Reshaping a nanobody interface against a Nitratireductor regulator

A leucine projects from a helix of the target, a transmembrane transcriptional regulator from Nitratireductor, and side chains from two loops of the starting nanobody gathered around it.

Target sequence: MLVVAGAAAGFWAGQQGFGGGETLAALDVVGEAVAAHQVYAAEKLHVVEVGASERSHLVGWLSNRVGTRLVAPDLQAEGFDLMGGRLLPSGGKAAAQFMYEDPSGERVSLYVAHCVKGETTGFRLFEDEGGRAFYWQEEGFAYTVAGAISEKRLLEIANVTYRQLLAGR

Starting nanobody: EVQLVESGGGLVQPGGSLRLSCAASGGTSSKITMGWFRQAPGKEREFVAAILSSRRLRAYADSVKGRFTISADNSKNTAYLQMNSLKPEDTAVYYCAKEDDSNSIDWGQGTLVTVSS

All structures here were computed rather than measured, and each change was judged from a model's assessment of the predicted interface. Residues are numbered sequentially along each chain, not by an antibody scheme.

That leucine, target L24, lay against binder T33 in CDR1 and E99 and I105 in CDR3. The binder's CDR2 spanned the helical surface from target L27 to Q38 and a neighbouring strand carrying F126 and E127. Each trial began from the best design so far, called the parent.

Trial 1 made A50R in CDR2, which was expected to reduce affinity sharply. The alanine had only grazed target T23, L24 and L27, and with arginine the binder could not be placed reliably. There was probably too little room for a long, charged side chain.

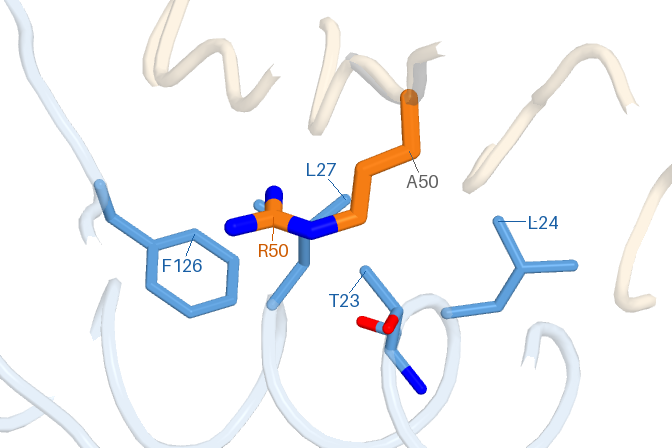
A50R laid onto the parent's pose, with the old side chain gray, the new one orange and target T23, L24, L27 and F126 blue. Each close-up shows one of several predicted models, with close polar atoms joined by dashes; the description keeps to bonds found in a majority of the models.

In trial 2, L57Y in CDR2 was predicted to destabilize the complex severely. The leucine had bridged target L27 and V30 on the helix and F126 and E127 on the strand. The variant yielded no trustworthy pose, but a rigid phenol ring may have been too bulky for that seam.

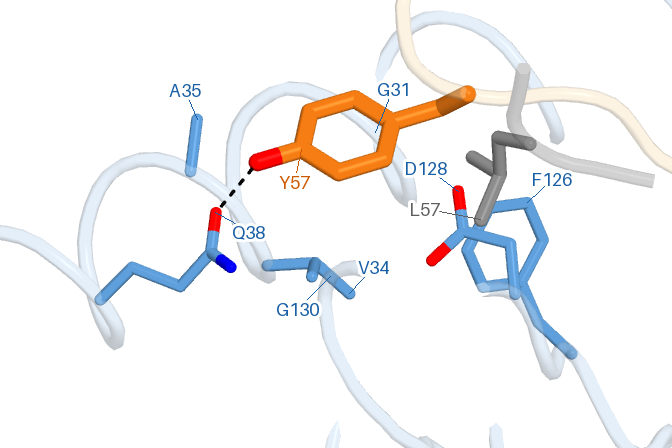
L57Y with nearby target residues, including V34, A35, Q38 and F126.

Trial 3 tried L57I, and the variant was expected to be a weaker binder. Isoleucine kept target L27, V30 and F126 but traded E127 for V34. Since the two side chains are equal in size and similarly hydrophobic, the position of the branch probably mattered.

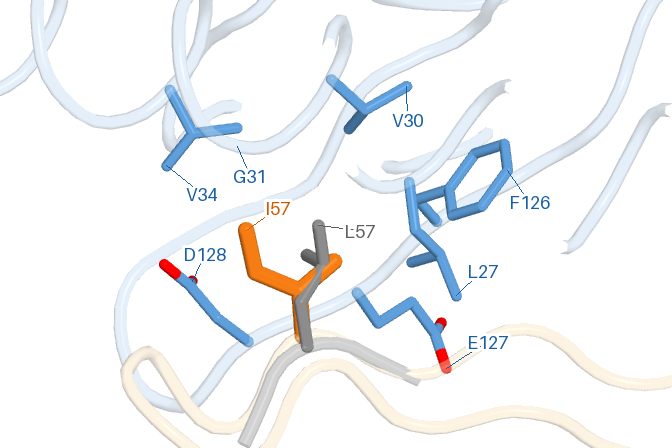
L57I among target residues including L27, V30, V34, F126 and E127.

E99R in CDR3, the change in trial 4, was expected to enhance affinity. The glutamate had rested on target L24 with its negative charge close to that of D28. Arginine formed a salt bridge with D28, lay against L24 and A25, and hydrogen-bonded to the L24 backbone. Turning repulsion into attraction was the likely benefit, and E99R was carried forward.

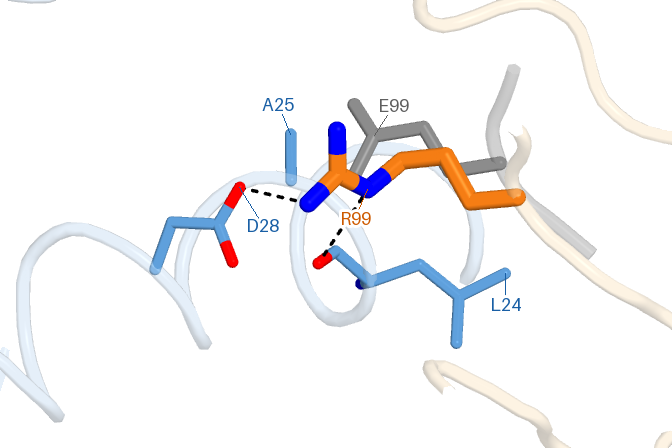
E99R beside target L24, A25 and D28.

Trial 5 introduced R55D in CDR2 and was predicted to destabilize the complex. The arginine had stretched over target G31 and A35 to hydrogen-bond with Q38. Aspartate only brushed target G31 and D128, and the pose shifted. It was probably too short for that reach, and its charge ill suited to D128.

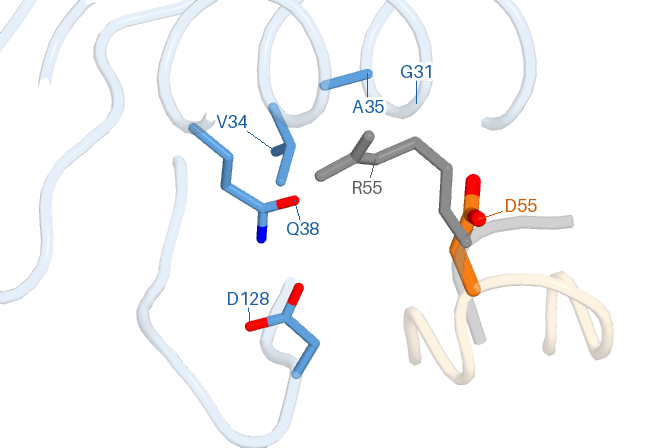
R55D with target G31, V34, A35, Q38 and D128.

Trial 6 combined A50G/R58G in CDR2, giving what was expected to be a weaker binder. Binder position 50 lost its faint touch on target T23, while position 58 kept its backbone hydrogen bond with target E127, which needs no side chain. Binder T33 even gained a hydrogen bond to target D28. These contacts did not clearly explain the result, though two glycines may have loosened the loop.

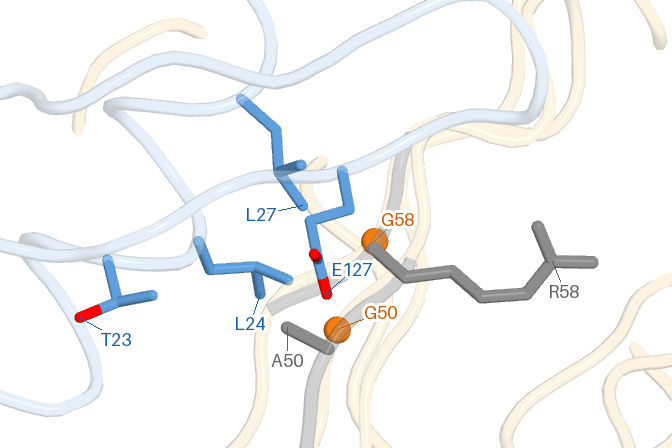
A50G/R58G with target T23, L24, L27 and E127.

In trial 7, R55K/R56D in CDR2 left predicted affinity about the same. Lysine lost the hydrogen bond to target Q38 and only skimmed G31, A35 and D128. At binder position 56, a salt bridge with target E129 gave way to neighbouring negative charges. The contacts did not explain why these apparent losses were tolerated. The parent was kept.

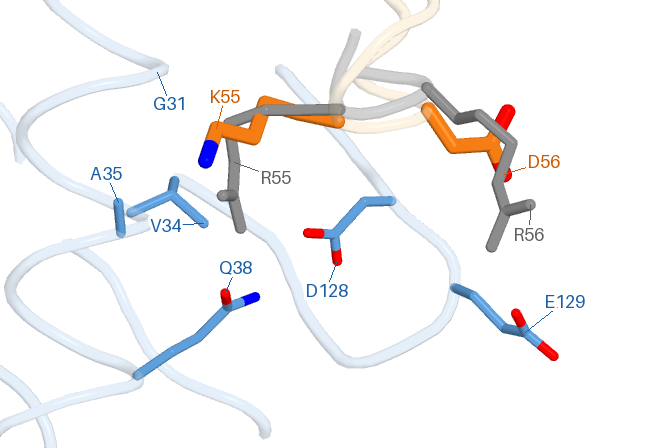
R55K/R56D near target residues including G31, A35, Q38, D128 and E129.

Trial 8 tested R55Y, which was expected to reduce affinity. Tyrosine held on to target A35 but gave up G31 and Q38. Nearby, binder R56 lost its salt bridge with target E129, and binder L57 moved off target L27 while gaining V34. The ring seemed a poor substitute for a flexible chain with a polar tip.

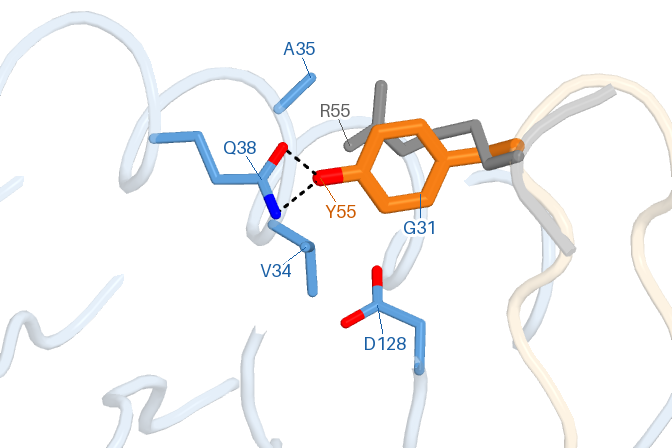
R55Y alongside target G31, V34, A35, Q38 and D128.

Trial 9 paired changes in CDR2 and CDR3, L52I/I105L, and was predicted to destabilize the complex greatly. Binder I52 still met target L27, and binder L105 still met target L24. The losses lay elsewhere: binder R55 came away from target G31 and A35, and binder L57 from target E127. Altered branching may have disturbed how CDR2 sat, but neither change was tested alone.

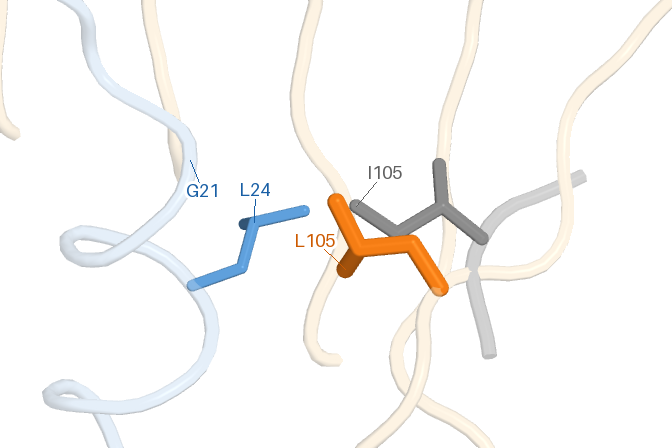
The I105L change with target G21 and L24.

With R55T/R99N in trial 10, the variant was expected to be a weaker binder. Threonine gave up the helix contacts and merely grazed target D128. Asparagine kept target L24 in reach but lost A25 and the backbone hydrogen bond, and offered D28 a hydrogen bond in place of a salt bridge. Both changes removed length and positive charge, so either could have been responsible.

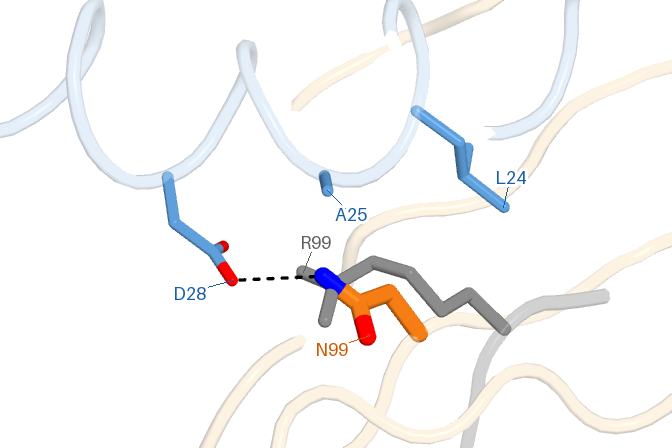
The R99N change with target L24, A25 and D28.

Trial 11 made I105V in CDR3, with no appreciable effect on predicted affinity. The smaller valine still rested on target L24, which apparently sufficed. New contacts from binder L57 to target D128 and from binder W107 to target G20 brought no clear advantage, and the parent stayed.

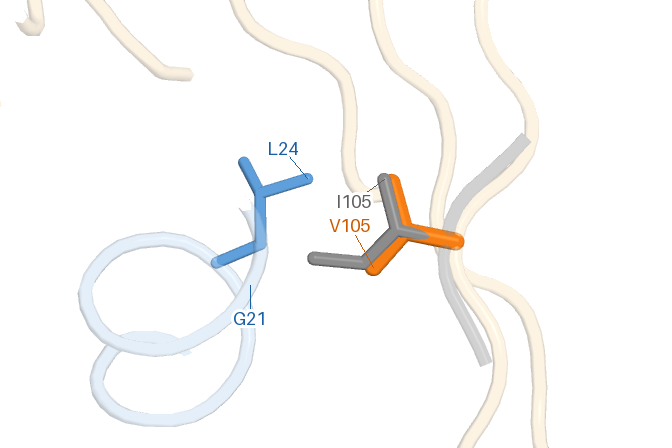
I105V near target G21 and L24, with the parent laid onto the variant's pose.

R56N, in trial 12, was predicted to stabilize the complex. The arginine's salt bridge with target E129 disappeared, leaving asparagine in only light contact with E127, D128 and E129, while binder N103 gained a contact with target V116. The contacts offered no clear cause, although exposed salt bridges often contribute little because water competes for both charges. R56N joined E99R in the parent.

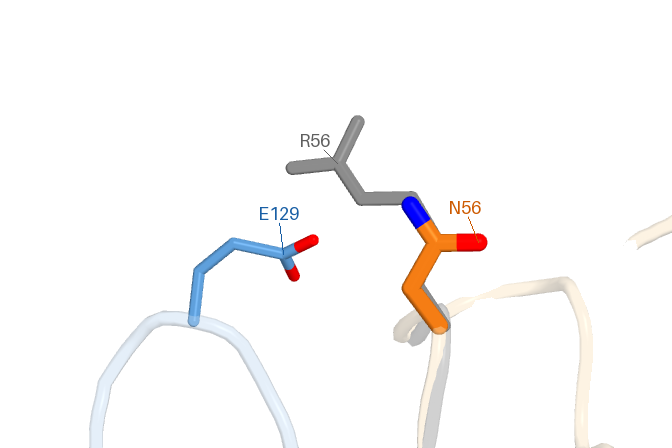
R56N beside target E129.

Trial 13 brought I32L/T33I into CDR1 and was expected to enhance affinity. Binder position 32 made no lasting target contact before or after. In the parent, T33 had rested on target L27 alone, whereas I33 covered both L24 and L27. The contact between binder N103 and target V116 was lost. A fully nonpolar side chain plausibly suited the two leucines, though an indirect contribution from I32L could not be excluded. Both changes were carried forward.

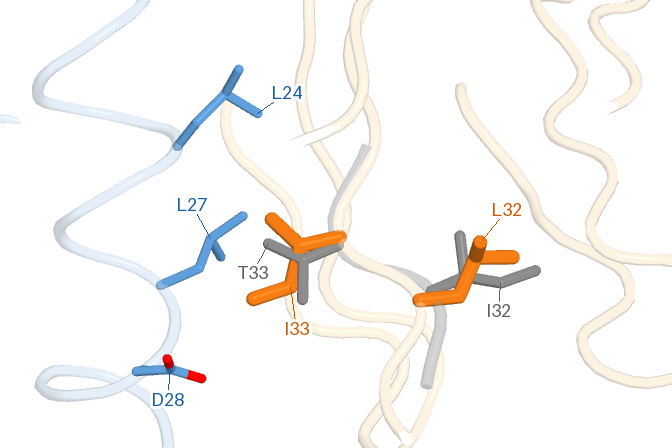
I32L/T33I with target L24, L27 and D28.

Trial 14 applied R55Y/R99D, and a much weaker binder was expected. Tyrosine kept only target A35, losing G31, the hydrogen bond to Q38 and a salt bridge that binder R55 made with D128 in this parent. Aspartate scarcely reached target L24 and A25 and could not pair with D28. Losing both arginines from an acidic surface probably compounded the harm seen with R55Y alone.

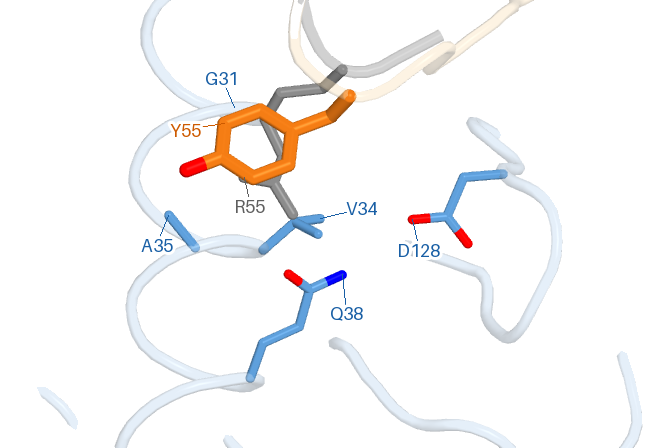
The R55Y change with target G31, V34, A35, Q38 and D128.

Trial 15 revisited I105V in the newer parent, and predicted stability was essentially unchanged. Valine met target L24 just as isoleucine had, again suggesting that the extra carbon was dispensable. The change was not adopted.

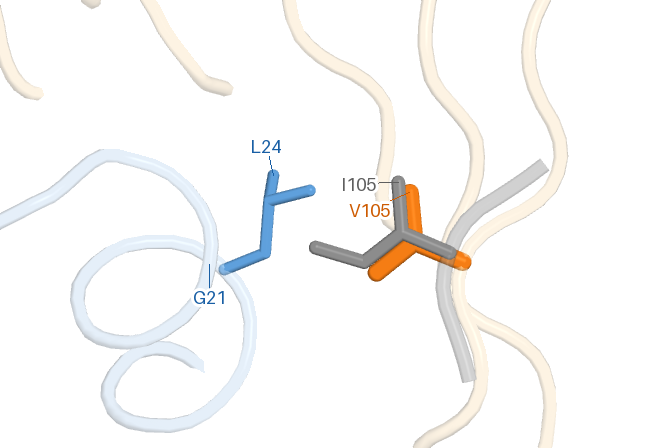
I105V next to target G21 and L24.

The best design overall came from trial 13 and carried I32L/T33I/R56N/E99R. Its interface was modelled with confidence, and it was expected to be a far stronger binder than the starting nanobody.

Final nanobody: EVQLVESGGGLVQPGGSLRLSCAASGGTSSKLIMGWFRQAPGKEREFVAAILSSRNLRAYADSVKGRFTISADNSKNTAYLQMNSLKPEDTAVYYCAKRDDSNSIDWGQGTLVTVSS

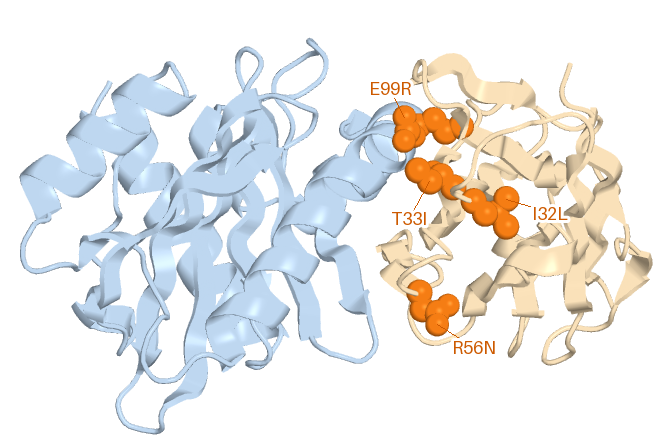
The whole final complex, with the target pale blue, the binder pale orange and the side chains that differ from the start as orange spheres.

Taken together, the predictions favored a nonpolar cover over target L24 and L27, supplied by binder I33, L52, L57 and I105, with framework F37 and F47 alongside. Shape seemed to matter as much as hydrophobicity. Binder position 57 preferred leucine to isoleucine or tyrosine, position 105 accepted isoleucine or valine, and isoleucine at 33 was favored in company with leucine at 32.

Around that patch, the predictions favored long, positive side chains at particular binder positions: arginine at 99 facing target D28, and arginine at 55 reaching target Q38 and D128, although lysine at 55 was tolerated together with R56D. Positive charge was not preferred everywhere, since asparagine outdid arginine at binder position 56. Binder position 58 held the target strand through its backbone. The choices to avoid in the binder were an acid at 55 or 99, tyrosine at 55 or 57, arginine in place of the small alanine at 50, and the pairs A50G/R58G and L52I/I105L.